# Fitting a minibinder to an HxlR-type protein

The target surface covered by this binder runs from the start of a helix, across strands bearing arginines, to a loop containing prolines and a tryptophan. It belongs to an HTH hxlR-type domain-containing protein from Actinomycetes, and the binder is a helical miniprotein of 85 residues.

Target sequence: MTHPTVGHPAGLPDDPRADVTAPTPECPVEITLAALHGRWTTLVIRELLRGDHSYSELRAALPVMSDKVLSDRLAHLTRAGVVDRDRRPSWPPRVRYTLTPNGHRLGPVLQALWDWGAYGEEPRSTGDDPVGLRELPVHPKADGAARC

Starting binder: PFERLLNDVDDPEDDRLTLYAAKIIARNTTNPEARKIAADVAAEFADEINESDEEYSAFFALYTPELIDENAQAFLDDYERKYLQ

A model of the two together, with the target as the first chain:
Amino acid sequence: MTHPTVGHPAGLPDDPRADVTAPTPECPVEITLAALHGRWTTLVIRELLRGDHSYSELRAALPVMSDKVLSDRLAHLTRAGVVDRDRRPSWPPRVRYTLTPNGHRLGPVLQALWDWGAYGEEPRSTGDDPVGLRELPVHPKADGAARC
Amino acid sequence: PFERLLNDVDDPEDDRLTLYAAKIIARNTTNPEARKIAADVAAEFADEINESDEEYSAFFALYTPELIDENAQAFLDDYERKYLQ
């Protein structure tokens, strides 16, 4: 017989793996932030979520970005294991940039970033009594886990 | 000069990949015409392009002998179109 468990809010405050007190390179949040570092990085990833691209196809999709920035971002994403530089042995040789399986896992992450940023455009009122909602649904650190 | 062959690629490191492909063809194809022309192309640009033995070996590992000979024919077709008109 399984015990009924009290539902916990999903997310980092309740995850025992988030028991850290300072940012470290090994923290999963810090690993994600490092992979997404740099202006243009999320836009390059979003283009590659649509499928593989050549270098010039990426340039055409993001025409304001300089060649140096694109090269640096692709090198960075390749080192981070997000992008594969797929060298195809054809004549002429072709390079296609694709997302790795791990890179594809960033799709939901980018969606969450978008959703959070878009929420601030027009706030929605949930009612006249936010004190009750604030009091009841929020249990800070109820699971005992520290935050990243 | 063979500069037209190198300038058709669209990645900023494509000159190195094109040189490596020409060397792979020159060293490994069974097609004697492709071998000669690819060797001339590779020799012309070898001094102008920084090469890496590690990059060459990683790229060469993607080839099979059949693919090398298919690429040798594509190379000759491309050379004829771009150089001999």

Every structure and effect described here comes from computation, not measurement. Each mutant is built on the baseline, the best design so far, and ranked against it. Target residues are always labelled as such; all others belong to the binder.

## 1. D10Y + P12D

Problem: Loop residue D10 hydrogen-bonds to target S56, and P12 in helix 2 rests against target Y55. What does replacing both do?

Solution: Predicted binding is far weaker, with no reliable placement of the binder. Losing the hydrogen bond or the rigid proline could be responsible.

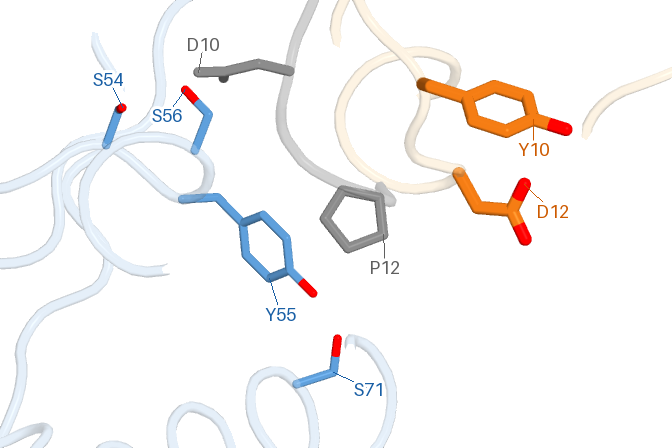
D10Y + P12D near target S54, Y55, S56 and S71, with old side chains gray, new ones orange and target residues blue. Each close-up shows one of several predicted models, with close polar atoms joined by dashes; a bond that most other predictions lack is treated as absent in the text.

## 2. D10S + E13Q + L62G

Problem: D10 bonds to target S56, E13 in helix 2 forms a salt bridge with target R85, and L62 in helix 4 contacts target R87 and P89. Can serine, glutamine and glycine stand in?

Solution: The mutant ranks far worse, and its position is uncertain. Glutamine cannot form a salt bridge, and glycine gives up packing and tends to loosen helices, but these possible costs cannot be separated.

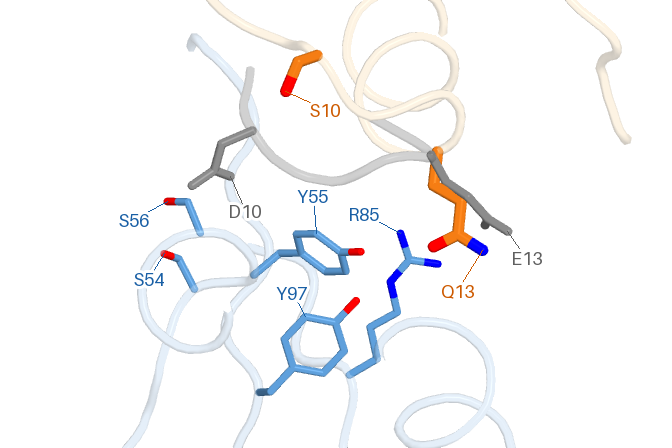
D10S + E13Q with target S54, Y55, S56, R85 and Y97.

## 3. L17F + A22T + L62Y

Problem: In helix 2, L17 lies against target R87 and P93, while A22 grazes target W91. L62 meets target R87 and P89. What if all three grow?

Solution: The design is predicted to bind far worse, and no dependable complex emerges. Aromatic rings may crowd the space the leucines fill, although threonine could also strain the helix.

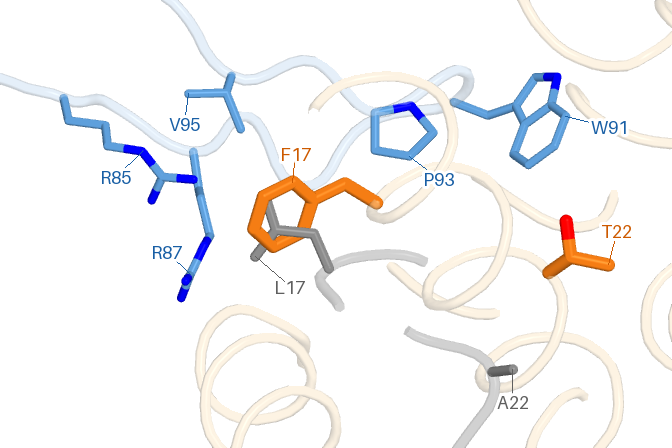
L17F + A22T with target R85, R87, W91, P93 and V95.

## 4. P12L + D14H + N71T

Problem: P12 contacts target Y55, and D14 in helix 2 brushes target V95. N71 in helix 5 hydrogen-bonds to the backbone of target P89 and touches target S90 and W91. How do their replacements fare?

Solution: Together they are predicted to diminish binding sharply, leaving the pose unresolved. One possibility is that threonine is too short to reach the target backbone.

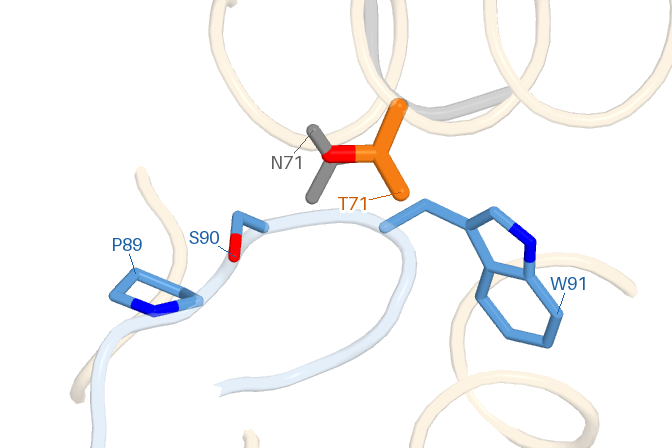
N71T with target P89, S90 and W91.

## 5. D11Y + A22I + A58E

Problem: Loop residue D11 touches target Y55 and V95, pairs with target R85 and hydrogen-bonds to target Y97. A22 hardly reaches target W91, and A58 in helix 4 has no steady partner. What is the net effect?

Solution: Predicted binding is stronger, and this becomes the baseline. Y11 keeps only target Y55, I22 packs against target W91, and E58 forms a salt bridge with target R87. P12 and D78 lose their packing with target Y55 and W91, respectively. The gains at 22 and 58 plausibly outweigh the losses.

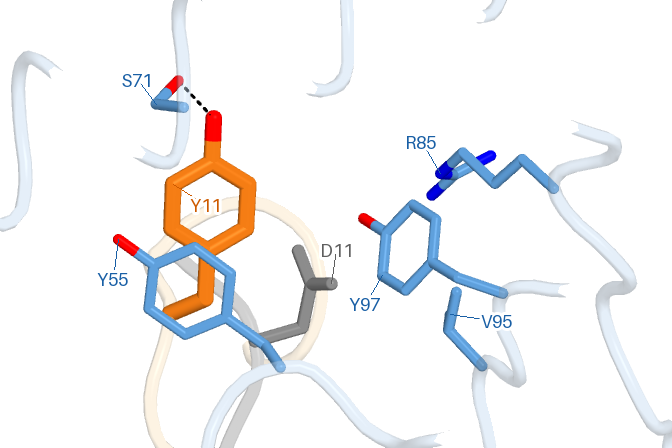
D11Y with target Y55, S71, R85, V95 and Y97.

## 6. D15Y + N50D

Problem: Neither D15 in helix 2 nor N50 in a loop has a lasting target contact. Does changing them matter?

Solution: The mutant ranks better, and both substitutions carry forward. Neither new residue engages the target steadily, but T18 now reaches target P93, and E55 forms salt bridges with target R85 and R87. The effect looks indirect, and local contacts do not explain it.

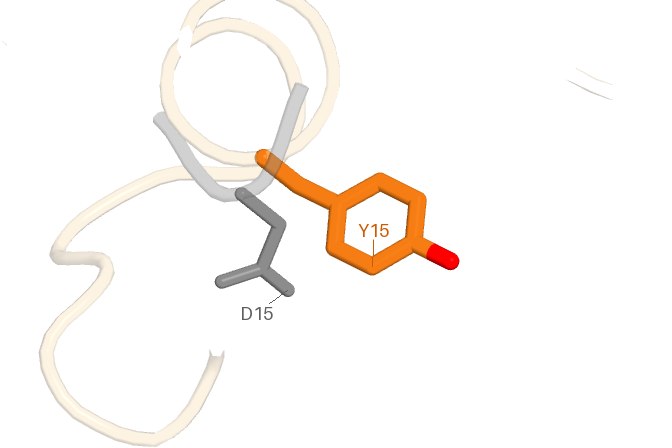
D15Y, with no target residue close enough to draw.

## 7. T18Y + E55D

Problem: T18 in helix 2 sits against target W91 and P93, and E55 in helix 4 pairs with target R85 and R87. What comes of a ring and a shorter acid?

Solution: Predicted binding is about the same, so the baseline stays. Y18 adds target P92, and D55 keeps the salt bridges, suggesting that charge matters more than length at 55.

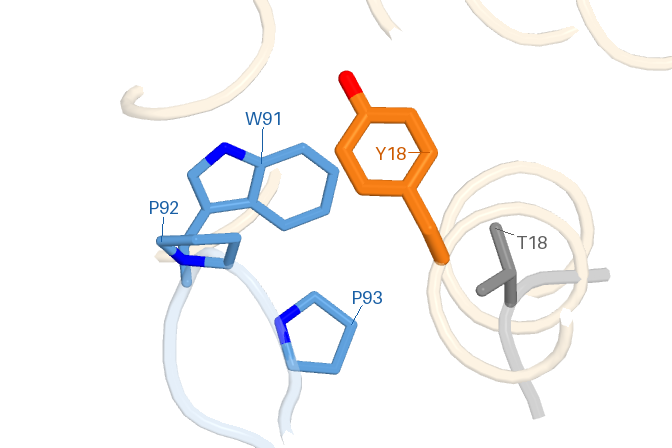
T18Y with target W91, P92 and P93.

## 8. L17S

Problem: L17 contacts target R87 and P93. How does a small polar side chain compare?

Solution: Serine is predicted to bind worse. It retains target P93 but loses target R87, probably because it lacks the nonpolar bulk to lie along the arginine's hydrocarbon stem.

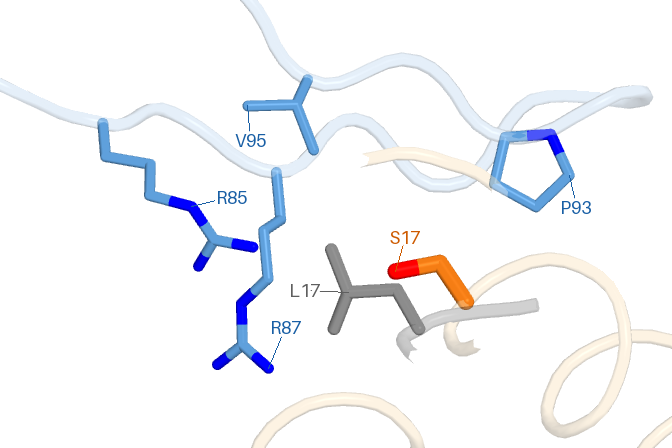
L17S with target R85, R87, P93 and V95.

## 9. A21F + E58D + Y63V

Problem: A21 in helix 2 nestles against target W91 and P93, E58 pairs with target R87, and loop residue Y63 covers target P89. What if the first grows and the others shrink?

Solution: The mutant ranks far worse and cannot be placed with confidence. Phenylalanine may be too bulky beside the target loop, or valine may cover the proline poorly; no substitution is isolated here.

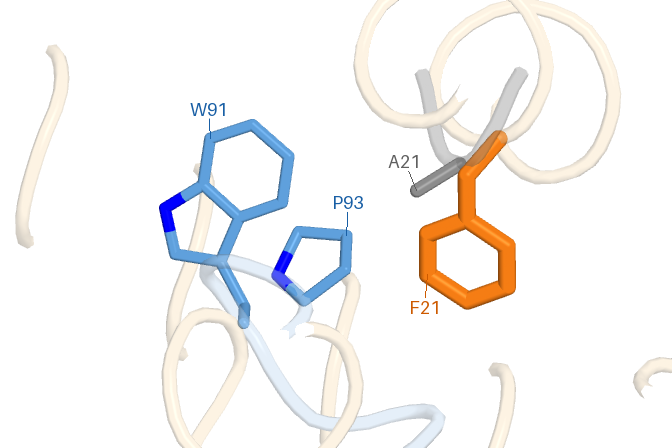
A21F with target W91 and P93.

## 10. E13Y + D78W

Problem: E13 pairs with target R85, and D78 in helix 5 hydrogen-bonds to target W91. What happens when both acids become aromatic?

Solution: The ranking hardly moves, and neither is kept. The binder shifts: Y13 meets target P92 and R94, W78 lies on target W91, and D14 gains target Y55, S71 and Y97. These may offset the lost contacts of D10, T18 and E55 with target S56, P93 and R87, respectively.

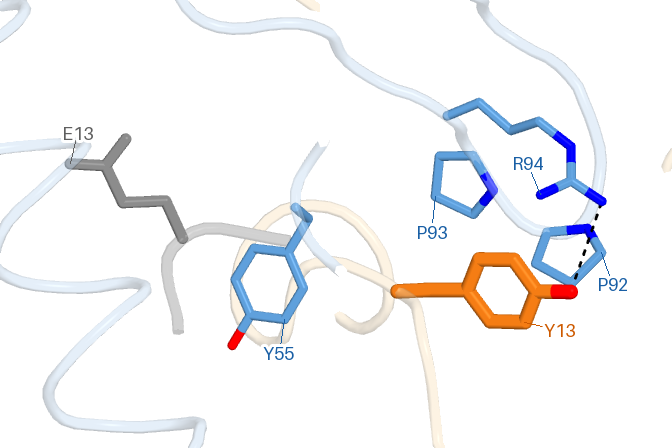
E13Y with target Y55, P92, P93 and R94.

## 11. D14V + A21E + A74W

Problem: D14 skims target V95, A21 touches target W91 and P93, and A74 in helix 5 adjoins target W91. Do the new side chains alter the fit?

Solution: Predicted binding is essentially unchanged, and the baseline stands. V14 settles against target V95, E21 keeps only target W91, and W74 stays on that same ring. Small gains and losses may cancel.

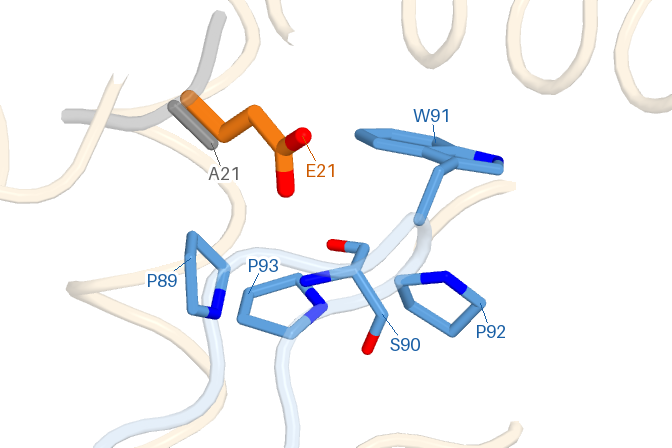
A21E with target P89, S90, W91, P92 and P93.

## 12. E58I

Problem: E58 forms a salt bridge with target R87. What does a hydrophobic residue do here?

Solution: This substitution alone is predicted to diminish binding greatly, and no trustworthy pose remains. Isoleucine cannot pair with arginine, which suggests that the negative charge helps anchor helix 4.

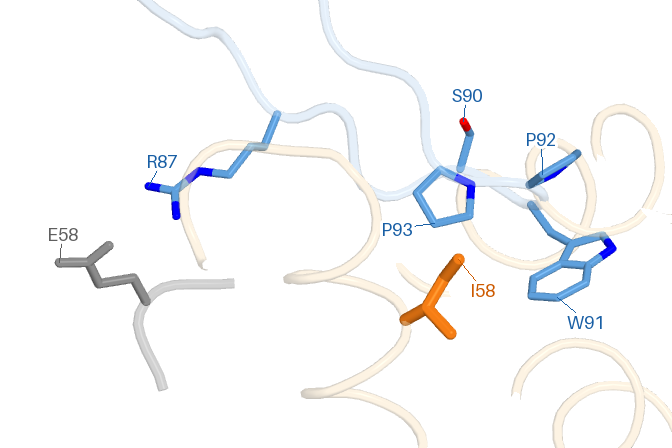
E58I with target R87, S90, W91, P92 and P93.

## 13. I22L

Problem: I22 leans on target W91. Does the branching of its side chain matter?

Solution: The two designs rank about equally, and isoleucine stays. Leucine also contacts target W91, so either isomer seems to offer enough nonpolar surface.

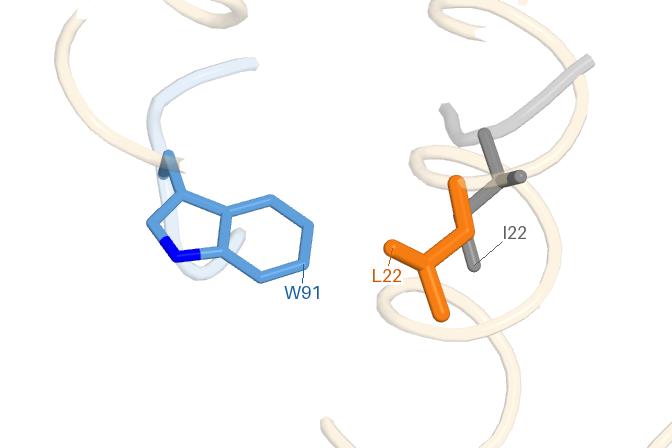
I22L with target W91.

## 14. Y11D

Problem: In the current baseline, Y11 only grazes target Y55. What follows from restoring the starting aspartate?

Solution: The reversal is predicted to boost binding and joins the baseline. D11 now hydrogen-bonds to the backbone of target Y55 and S56 and to the serine's side chain, while D10 loses its bond there. N71 gains a bond to the backbone of target W91. Aspartate likely suits the exposed backbone NH groups where the target helix begins. In hindsight, mutant 5 probably owes its advantage to its other substitutions.

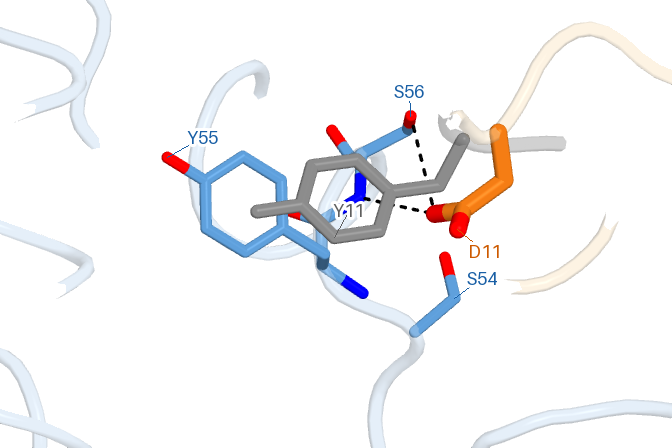
Y11D with target S54, Y55 and S56.

## 15. D10K + E58D

Problem: D10 now has only slight contact with target S56, while E58 pairs with target R87. What if one charge reverses and the other acid shortens?

Solution: Predicted binding holds level, and the baseline is retained. K10 remains marginal, and D58 preserves the salt bridge. Set beside E58I, this points to charge as the requirement at 58, and makes E58D an unlikely cause of mutant 9's decline.

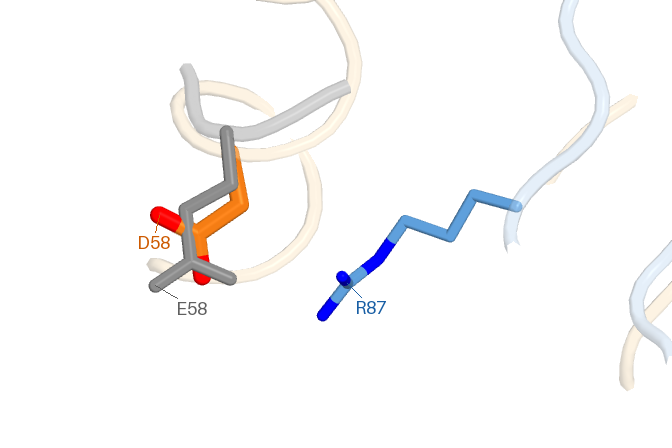
E58D with target R87.

## 16. F75V

Problem: F75 in helix 5 lies against target W91. How does the smaller valine perform?

Solution: It ranks about the same and is not adopted. V75 still touches target W91, although I25 no longer does. An aromatic ring appears unnecessary at 75.

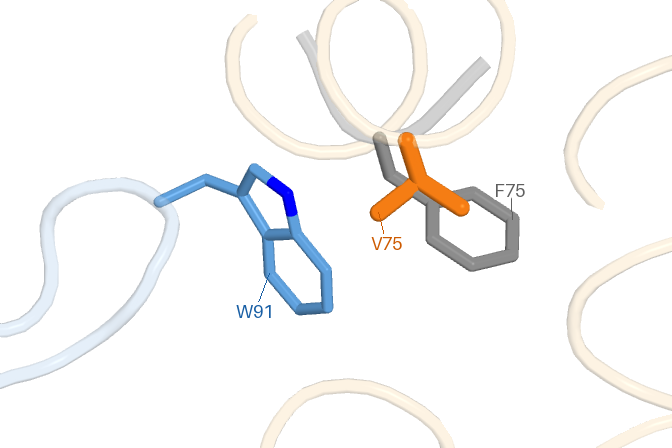
F75V with target W91.

## 17. L17K

Problem: L17 now sits among target R87, P93 and V95. Can the long side chain of lysine take its place?

Solution: Predicted binding is far weaker. K17 keeps only target P93, and D11 loses its hold on target S56, though D78 gains packing with target W91. Like serine, lysine gives up nonpolar contact, and its positive charge near target R87 may explain the larger penalty.

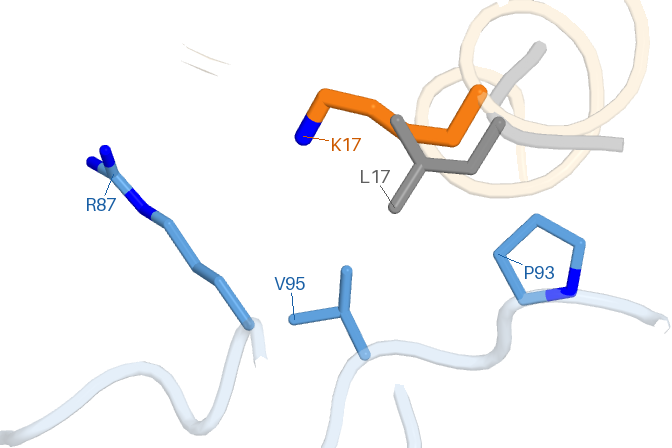
L17K with target R87, P93 and V95.

## 18. D14F + Y63W

Problem: D14 now forms a salt bridge with target R94 and bonds to the backbone of target V95. Y63 covers target P89 and bonds to its backbone. What do larger, aromatic replacements bring?

Solution: The mutant is predicted to bind far worse. F14 moves to target P92 and P93, W63 keeps the packing without the hydrogen bond, and D11 loses its bonds to target Y55 and S56. Nonpolar contact apparently cannot replace this polar network.

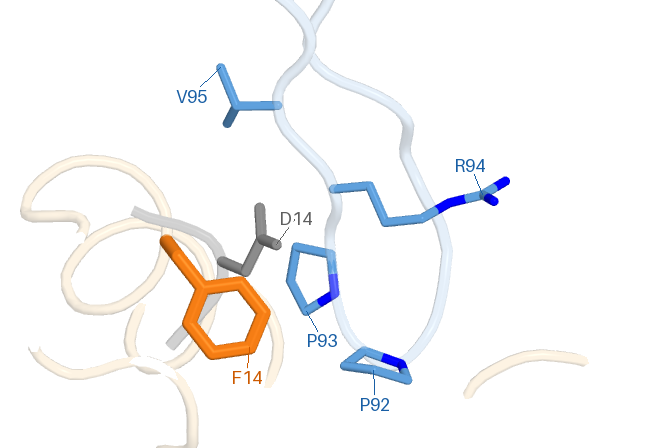
D14F with target P92, P93, R94 and V95.

## 19. F59I + N71L + D78M

Problem: F59 in helix 4 spans target R87, P89 and P93, N71 bonds to the backbone of target P89 and W91, and D78 brushes target W91. How do three aliphatic residues compare?

Solution: The design ranks worse. I59 scarcely reaches target R87, and L71 touches target P89 and W91 without hydrogen bonds. M78 and V9 gain packing with target W91 and P92, respectively, but A21 loses target P93, and L62 and Y63 lose target P89. A looser grip on the loop is the likely cause.

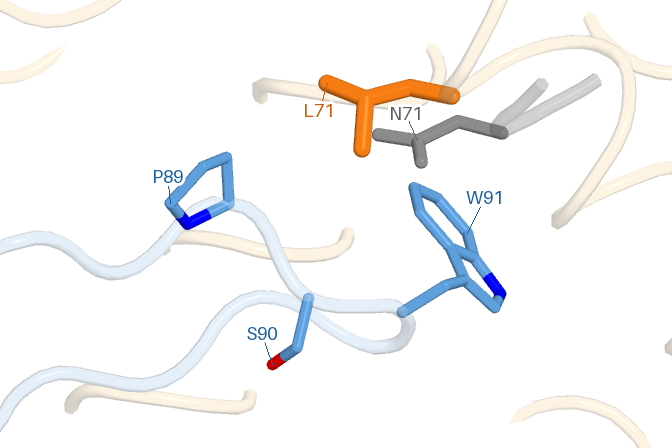
N71L with target P89, S90 and W91.

## What this target wants

The best design is mutant 14, which differs from the start by D15Y + A22I + N50D + A58E. It ranks far better than the start, and its interface is predicted with confidence.

Final binder: PFERLLNDVDDPEDYRLTLYAIKIIARNTTNPEARKIAADVAAEFADEIDESDEEYSEFFALYTPELIDENAQAFLDDYERKYLQ

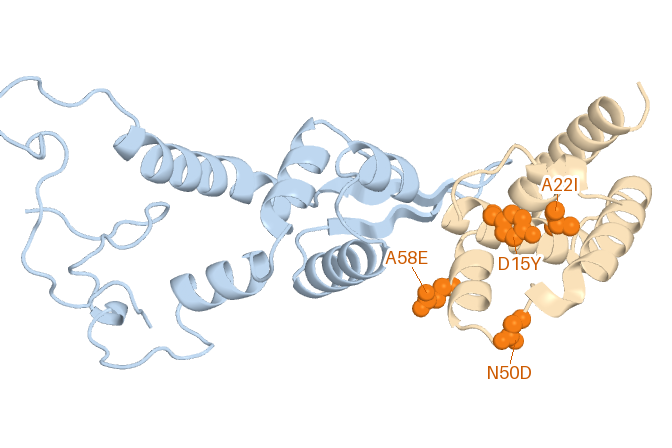
The final complex, with the target pale blue, the binder pale orange and side chains that differ from the start as orange spheres.

The predictions favor acidic residues facing the target's strands and helix start. The clearest cases are an acid of either length at 58, opposite target R87, and aspartate at 11, beside target Y55 and S56. E13, D14 and E55 add salt bridges to the target's arginines, though each is replaced in a mutant that ranks level. Amid these charges, position 17 does best with leucine.

Around the target loop, the predictions favor packing backed by hydrogen bonds. T18, A21, I22, I25, A74 and F75 surround target W91, with some latitude in shape at 22 and 75. F59, L62, Y63 and L67 cover target P89, while Y63 and N71 bond to the loop's backbone.

The predictions argue against serine or lysine at 17 and against trading the acid at 58 for a hydrophobic residue. Less certainly, since the evidence comes from combined substitutions, they disfavor phenylalanine at 14, 17 or 21, less bulk over target P89, and giving up the backbone hydrogen bonds at 63 and 71.